# Nanobody design review: flagellar FliJ

A phenylalanine on a helix of the target, flagellar protein FliJ from an unclassified Nitratiruptor, stood out in the starting model, with much of the nanobody's CDR2 gathered around its ring. All structures here were computed, and every statement about binding came from a prediction of the interface rather than a measurement.

Target sequence: MKKNSLQLFIKENKIQLDKLSNEKRELDVSIDELIAYKQSIIKNIDDLEKQTCQTLFEQIHTINFIRELKLNISKIDFQIEQLEQKKEYILQQMKELRAIKKAYEKLQEKMKKLQQKREEKHEEIMAEESYRFHTNKQ

Starting nanobody (VHH): QVQLQESGGGLVQPGGSLRLSCAASGSVSNIFPMGWYRQVPGKERELVATILDSGSTWFADSARGRFTISRGNAKNTVYLQMNNLKPEDTAVYYCWSIAPTRGGGDTWGQGTQVTVSS

Co-folded model of the target and the binder:
């Protein structure tokens, strides 16, 4: 494998990791927004429960209104669950890409060391031949 | 992410009427529950009215029969029609929404003053 091809692959892997990282961050923001939304509904329910109702009809109406708000909480919980599952998938993909990147970086290091050894041995041979040539003239 | 802007407050005599408006902007493709709170200085905010995405409405006892709440044609605008106003209705009126906000930001508008004085 050529050194430049391996370096390009590592660079392309990093670009994909950055893309997934950005998607994860966007999911985190969306989840935080849904959690804040849920908290706002809970506060509204608390406020409604504090209200004084003068008739049974008004009390029943308020109870049904609160039930409708609680259904919204259930919808939000479902949306959060779906986003968490998507985030988990992205995290798994990032884990796999990091492992691949690490493997290629180790291969790149090994190839560099092997090339270095070849160059050192070549220099040693050339120096020995040069020394033999000059001493035999003497 | 939703931002709220109230309008329509002012000075009115007892028995008069005012119509408050609240426009939601930002991520407005969805219909969200919206409503109104009011606050008299030195007191806690009081829930006045709520309208859900379904169209269901709720009113505090102090507002029932005198106030109505509705949505505009775009569904991202909410109106509070206040009739037969009384001095005790004097307050800063805040629009609110149960819509997601980025980073847990303020779910309230900036408020509009309603003053009912003889």
């Amino acid at each position: 494998m050529k050194k430049n091809s391996l370096q390009l692959f590592i660079k392309e892997n990093k670009i994909q990791l950055d893309k997934l990282s950005n998607e994860k961050r966007e999911l985190d923001v969306s989840i935080d927004e849904l959690i804040a939304y849920k908290q706002s509904i809970i506060k509204n329910i608390d406020d409604l429960e504090k209200q004084t109702c003068q008739t049974l009809f008004e009390q029943i109406h308020t109870i049904n209104f609160i039930r409708e708000l609680k259904l919204n909480i259930s919808k939000i919980d479902f949306q959060i669950e779906q986003l968490e599952q998507k985030k988990e998938y992205i995290l798994q993909q990032m884990k796999e890409l990091r492992a691949i990147k690490k493997a290629y970086e180790k291969l790149q290091e090994k190839m560099k060391k092997l090339q270095q050894k070849r160059e050192e041995k070549h220099e040693e041979i050339m120096a020995e031949e040069s020394y033999r040539f000059h001493t035999n003239k003497q | 992410q939703v931002q709220l802007q109230e309008s329509g407050g002012g000075l009115v005599q007892p028995g008069g009427s005012l119509r408050l408006s609240c426009a939601a902007s930002g991520s407005v493709s969805n219909i969200f529950p919206m409503g109104w709170y009011r606050q008299v200085p030195g007191k806690e905010r009081e829930l006045v009215a709520t309208i859900l995405d379904s169209g269901s409405t709720w009113f505090a006892d102090s507002a029932r029969g005198r106030f109505t709440i509705s949505r505009g044609n775009a569904k991202n605008t909410v109106y509070l029609q206040m009739n037969n106003l009384k001095p005790e209705d004097t307050a800063v009126y805040y629009c609110w929404s149960i819509a997601p906000t980025r980073g847990g930001g303020d779910t309230w508008g900036q408020g509009t003053q309603v003053t009912v004085s003889s």

Residues were numbered sequentially along each chain, without an antibody scheme. The phenylalanine, target F65, lay against binder T50, L52, S56 and W58, while binder S54 and S56 hydrogen-bonded to nearby target E68. Another aromatic, target Y37, met F32 from CDR1 and I98 and P100 from CDR3. The framework took part too, notably through a salt bridge from binder R64 to target E58. This nanobody was the first lead, and each design was built on the current lead and compared with it.

1. Consider L52→K/D53→P/P100→T, which worsened predicted binding. In the current lead, CDR2 residue L52 rested against target F65, E68 and L69, its neighbour D53 grazed target N72, and P100 in CDR3 covered target E33 and Y37. The variant could not be placed reliably. A charge in a largely nonpolar contact or a proline constraining CDR2 could have been responsible, but the mutations were not separated.

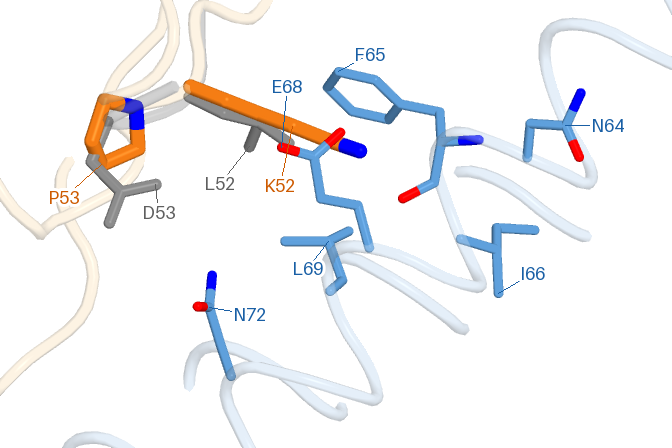
L52→K/D53→P laid onto the earlier design's pose near target F65, E68, L69 and N72, with old side chains gray, new ones orange and target residues blue. The close-ups each come from a single predicted structure, whose polar contacts are dashed; the text follows the consensus of the predictions, so the two can differ.

2. With W58→N, predicted binding came out weaker than for the current lead. This CDR2 tryptophan had spanned target L48, Q51, T62 and F65 and hydrogen-bonded to T62. No dependable model of the new complex emerged. Asparagine can form hydrogen bonds, but it was probably too small to replace the broad surface of the indole ring.

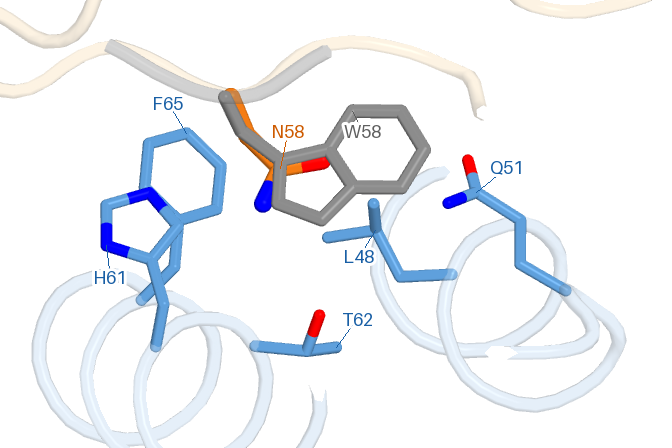
W58→N with target L48, Q51, H61, T62 and F65.

3. With S56→I, the nanobody was predicted to grip the target less well. In CDR2, the serine had sat against target F65 while hydrogen-bonding to target E68. The variant's pose was uncertain, but isoleucine removed the hydroxyl and added branched bulk, either of which might have been costly here.

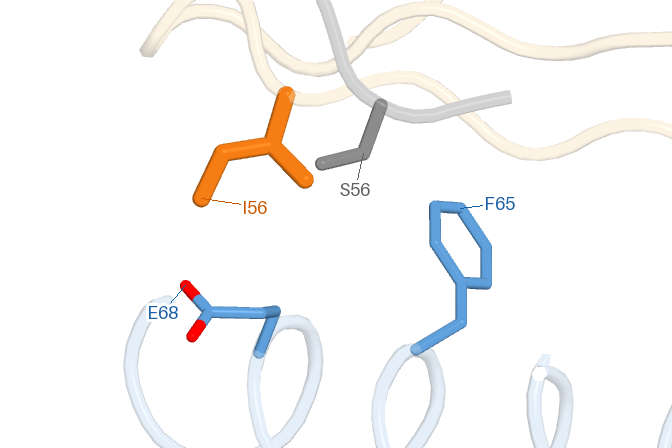
S56→I beside target F65 and E68.

4. Following P100→N, the modelled complex showed improved binding. The CDR3 proline had touched target E33 and Y37, whereas asparagine kept only Y37. Elsewhere, backbone hydrogen bonds appeared between binder F32 and target Y37 and between binder D106 and target S40. Releasing the proline's constraint may have let the loops settle more favorably. This design became the current lead.

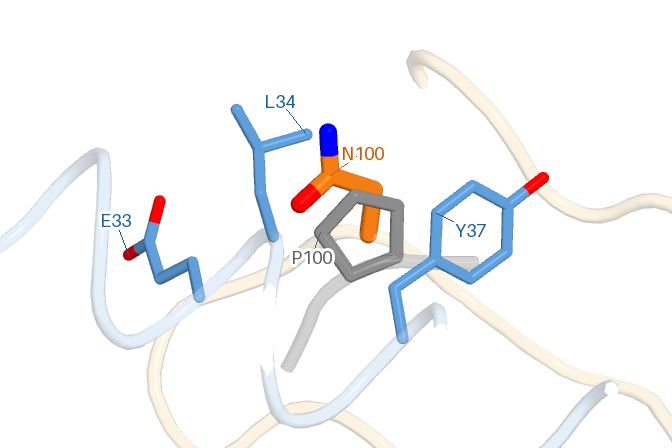
P100→N with target E33, L34 and Y37.

5. The predicted change in binding for L52→F/G103→D/G104→R was a large decrease. Binder L52 had fitted against target F65, E68 and L69, and both CDR3 glycines had only brushed target A36. Without a trustworthy new pose, the cause stayed open: the ring might have crowded CDR2, or CDR3 might have needed the backbone shapes that glycine allows.

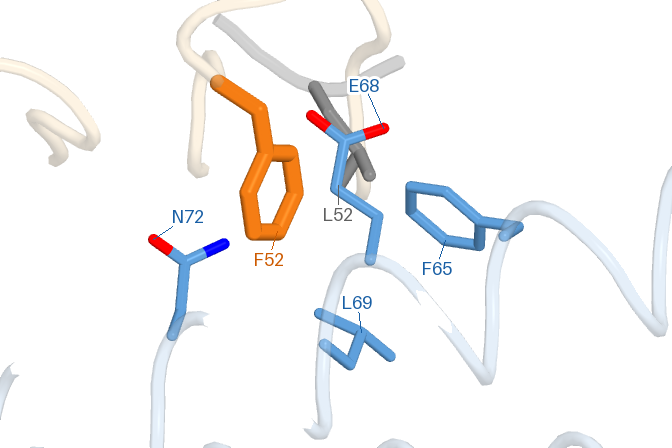
L52→F among target F65, E68, L69 and N72.

6. The D106→W variant, modelled with the target, was seemingly a far weaker binder. The CDR3 aspartate had made a backbone hydrogen bond with target S40, close to the positively charged target K43. The tryptophan design found no convincing placement, suggesting that a bulky, uncharged ring suited this polar patch poorly.

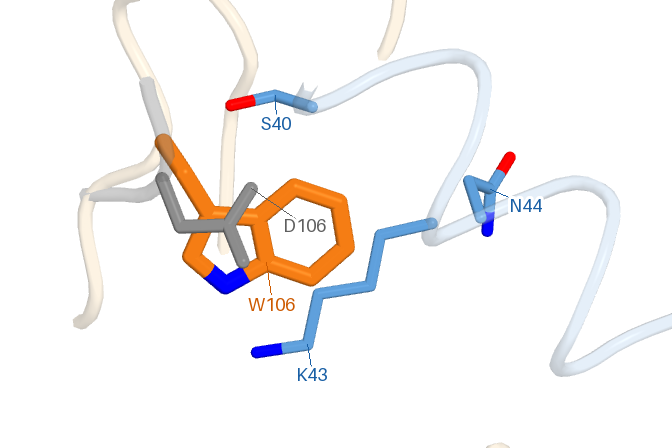
D106→W laid onto the earlier design's pose, near target S40, K43 and N44.

7. Consider N100→I, which improved predicted binding. Where asparagine had met only target Y37, isoleucine lay across target E33, L34 and Y37. Its branched hydrocarbon probably matched the leucine, the aromatic ring and the nonpolar stem of the glutamate on this helix face. I100 was carried forward in the new lead.

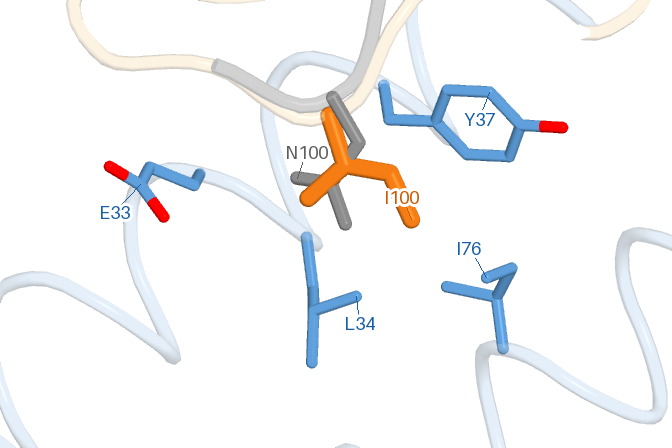
N100→I with target E33, L34, Y37 and I76.

8. With S54→N, computed binding came out far weaker than for the current lead. The CDR2 serine had hydrogen-bonded to target E68, and the variant gave no reliable pose. Since asparagine can also donate a hydrogen bond, the known contact did not explain so large a drop.

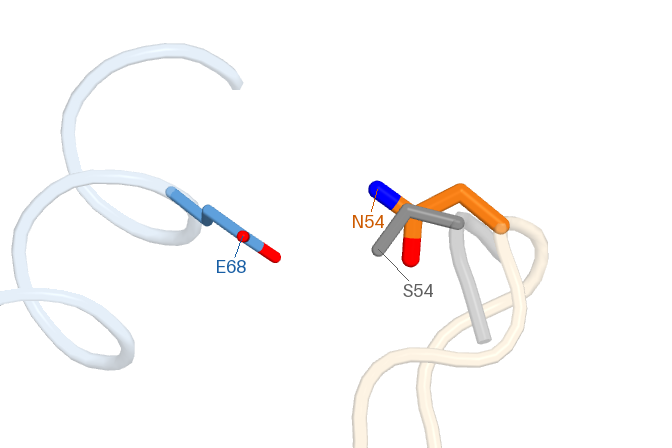
S54→N beside target E68.

9. With D106→E, the nanobody was expected to grip the target about as well as before. In the current lead, binder D106 formed a salt bridge with target K43, plus a backbone hydrogen bond and a further hydrogen bond with target S40. Glutamate kept the salt bridge and the backbone bond, so the charge apparently mattered more than side-chain length. The mutation was not adopted at this step.

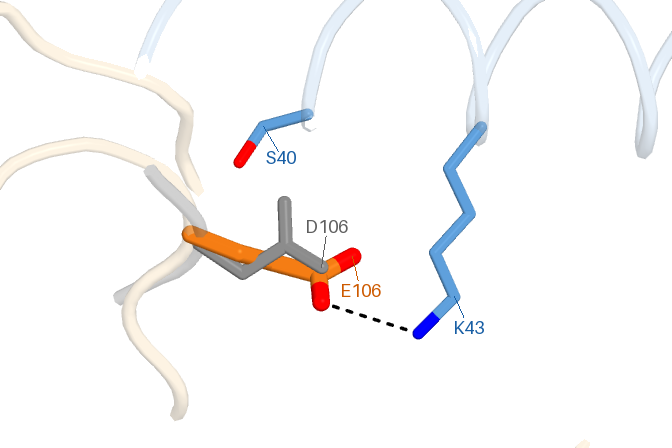
D106→E with target S40 and K43.

10. Following T57→Y, the complex showed essentially unchanged predicted binding. Both residues made a backbone hydrogen bond from CDR2 to target H61, which probably explained the tolerance for a much larger side chain. Binder D61 lost a hydrogen bond to target Q54, and binder D106 its salt bridge to target K43, without evident net cost. The current lead was kept.

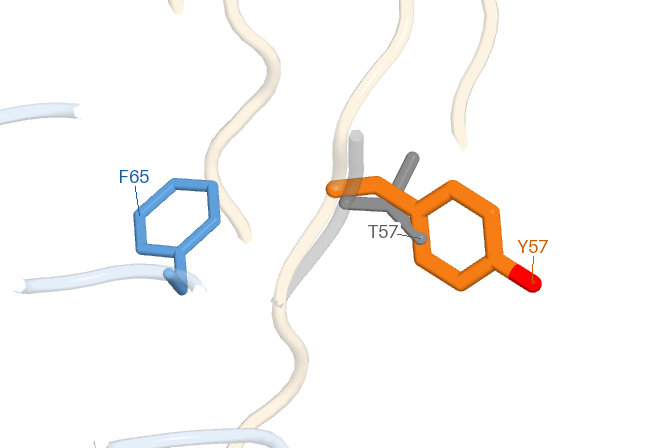
T57→Y near target F65.

11. For L52→I, the computed change in binding was a large decrease. Leucine contacted target F65 and E68 in the current lead, and so did isoleucine, leaving no local explanation. In the framework, however, binder D61 lost both its hydrogen bond and its packing with target Q54. Branching closer to the backbone may have shifted how the whole nanobody sat.

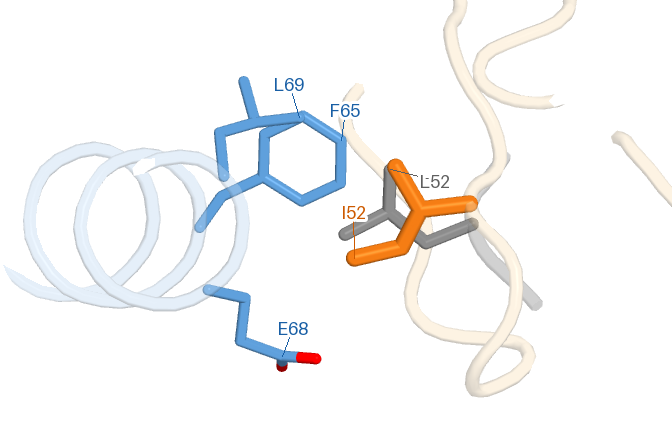
L52→I with target F65, E68 and L69.

12. Modelled in complex with FliJ, the S54→R variant appeared to be a weaker binder. Serine had bonded to target E68, but arginine lay elsewhere, forming a salt bridge with target D46 and meeting target E49 through packing and a backbone hydrogen bond. Binder T50 came off target F65, binder I100 left target E33, and binder D61 lost its hydrogen bond to target Q54. The nanobody seemed to have moved, giving up more than the new contacts repaid.

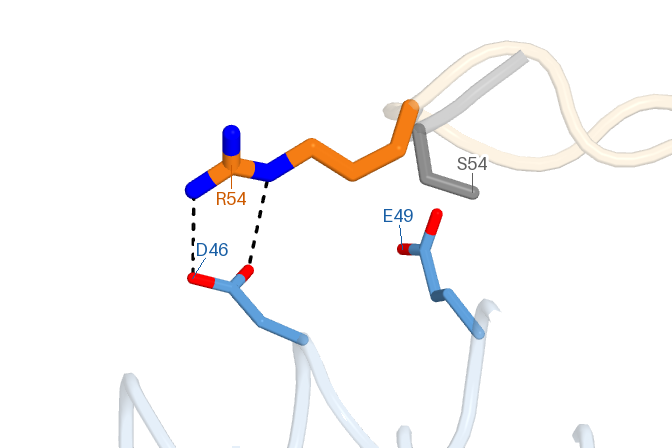
S54→R with target D46 and E49, the old binder laid onto the new pose.

13. Consider F32→Y/T57→S/D106→E, which strengthened predicted binding. Binder Y32 in CDR1 and S57 in CDR2 kept their predecessors' backbone hydrogen bonds, to target Y37 and H61 respectively. Binder E106 retained the salt bridge with target K43 but lost the hydrogen bonding to target S40. These contacts did not account for the gain, and D106→E alone had been neutral. All three mutations passed into the new lead, with no single one credited.

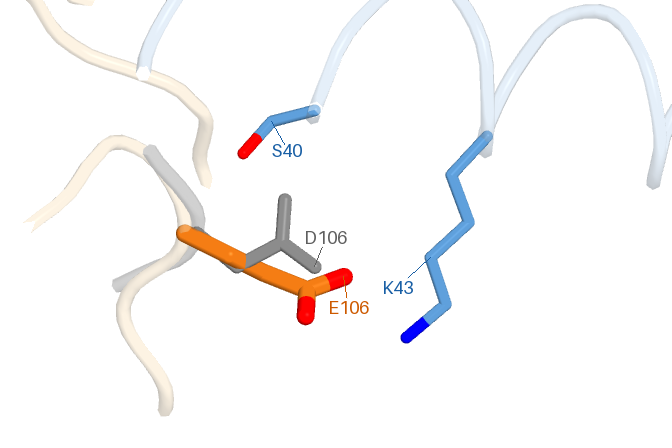
D106→E beside target S40 and K43.

14. With S56→L, predicted binding came out far below that of the current lead. The serine had again been touching target F65 and bonding to target E68, and the leucine variant could not be positioned with confidence. Together with design 3, this suggested that larger nonpolar side chains were a poor substitute for a small hydroxyl here, wherever they branched.

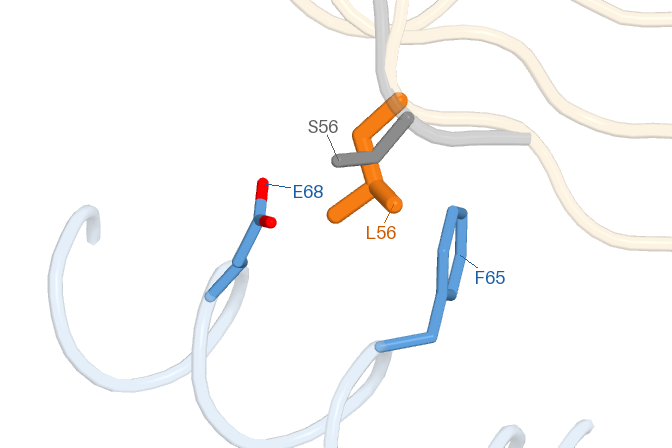
S56→L laid onto the earlier design's pose, with target F65 and E68.

15. With I98→F/G105→S, the nanobody's modelled grip was much worse. In CDR3, I98 had nestled among target Y37, S40 and I41, while G105 skimmed target A36, Y37 and S40. The new arrangement was uncertain. Both mutations added volume against the same helix, so crowding was plausible, though neither could be blamed alone.

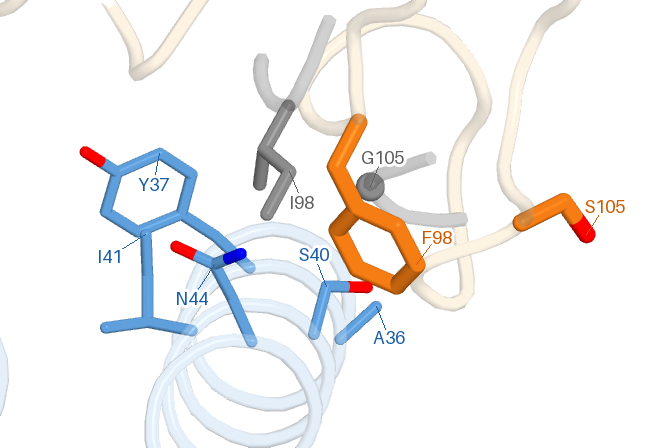
I98→F/G105→S laid onto the earlier design's pose, with target A36, Y37, S40, I41 and N44.

16. Following L52→I/A99→G/G103→N, the complex showed severely impaired predicted binding. Binder L52 had lain against target F65, E68 and L69. In CDR3, A99 had scarcely reached target Y37, and G103 had no consistent partner. No credible pose resulted. L52→I had been very damaging alone in design 11 and was the likeliest cause, although the CDR3 mutations could have contributed.

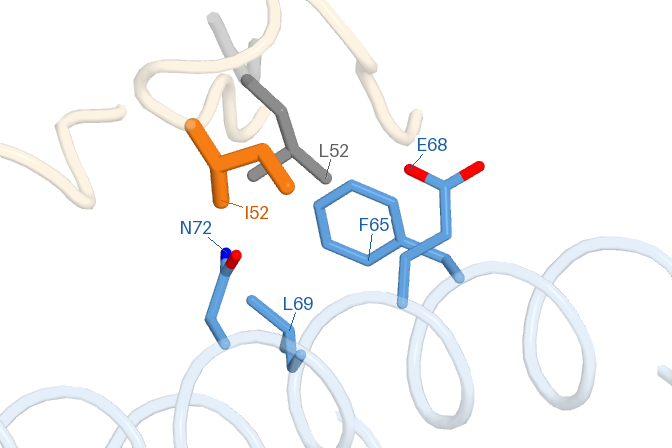
L52→I among target F65, E68, L69 and N72.

17. The predicted change in binding for P33→Q/G104→P was an increase. In CDR1, P33 had leaned on target I41 and L69. Glutamine instead hydrogen-bonded to target N44, and neighbouring binder Y32 now packed against target Y37, I41 and L69. Backbone hydrogen bonds were lost between binder Y32 and target Y37 and between binder R102 and target E33. In CDR3, P104 only grazed target A36, as glycine had. The rearranged CDR1 offered a plausible explanation, but a stiffer CDR3 might also have helped. Both mutations were carried forward.

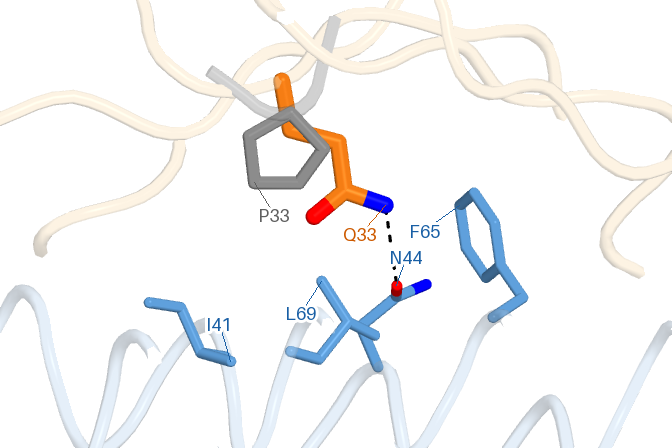
P33→Q with target I41, N44, F65 and L69.

18. The S54→K variant, modelled with the target, seemed about equal as a binder. Serine's hydrogen bond to target E68 gave way to a glancing contact, with no salt bridge despite the opposite charges. That bond was therefore apparently dispensable in this background, and its loss alone was a doubtful explanation for designs 8 and 12. The binder's framework Y37 gained a hydrogen bond to target N44, which may have compensated. The current lead was kept.

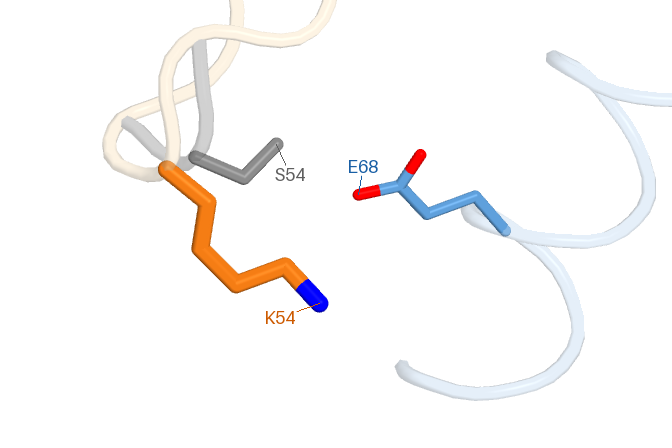
S54→K beside target E68.

The best design overall was design 17, which had a confidently modelled interface and was predicted to bind far better than the starting nanobody. It carried F32→Y/P33→Q/T57→S/P100→I/G104→P/D106→E.

Final sequence: QVQLQESGGGLVQPGGSLRLSCAASGSVSNIYQMGWYRQVPGKERELVATILDSGSSWFADSARGRFTISRGNAKNTVYLQMNNLKPEDTAVYYCWSIAITRGPGETWGQGTQVTVSS

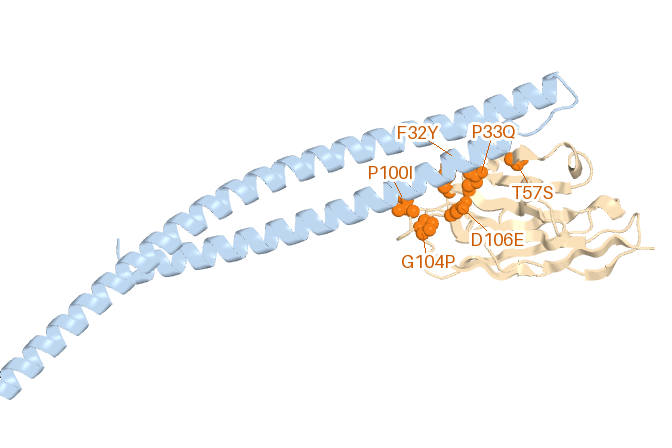
The whole final complex, with the target pale blue, the binder pale orange and side chains that differ from the start shown as orange spheres.

The predictions favored a binder that covered both target F65 and target Y37 with closely fitting side chains. Around F65, they preferred leucine at binder position 52, a small hydroxyl-bearing serine at 56 and a broad tryptophan at 58. Position 57 bonded through its backbone and accepted both small and large residues. Around target Y37, the favored design had isoleucines at 98 and 100 and an aromatic at 32, although only the gains at 100 were isolated by single mutations. Polar partners completed the site: binder Q33 for target N44, an acidic residue at 106 for target K43, and binder R64 and R102 for target E58 and E33, respectively. Those arginines were never varied.

The predictions disfavored larger nonpolar residues at binder position 56, a small amide at 58, tryptophan at 106 and even the conservative isoleucine at 52. Serine or lysine was acceptable at 54, whereas asparagine and arginine were not. Added bulk at 98 and 105, tested only together, also looked best avoided.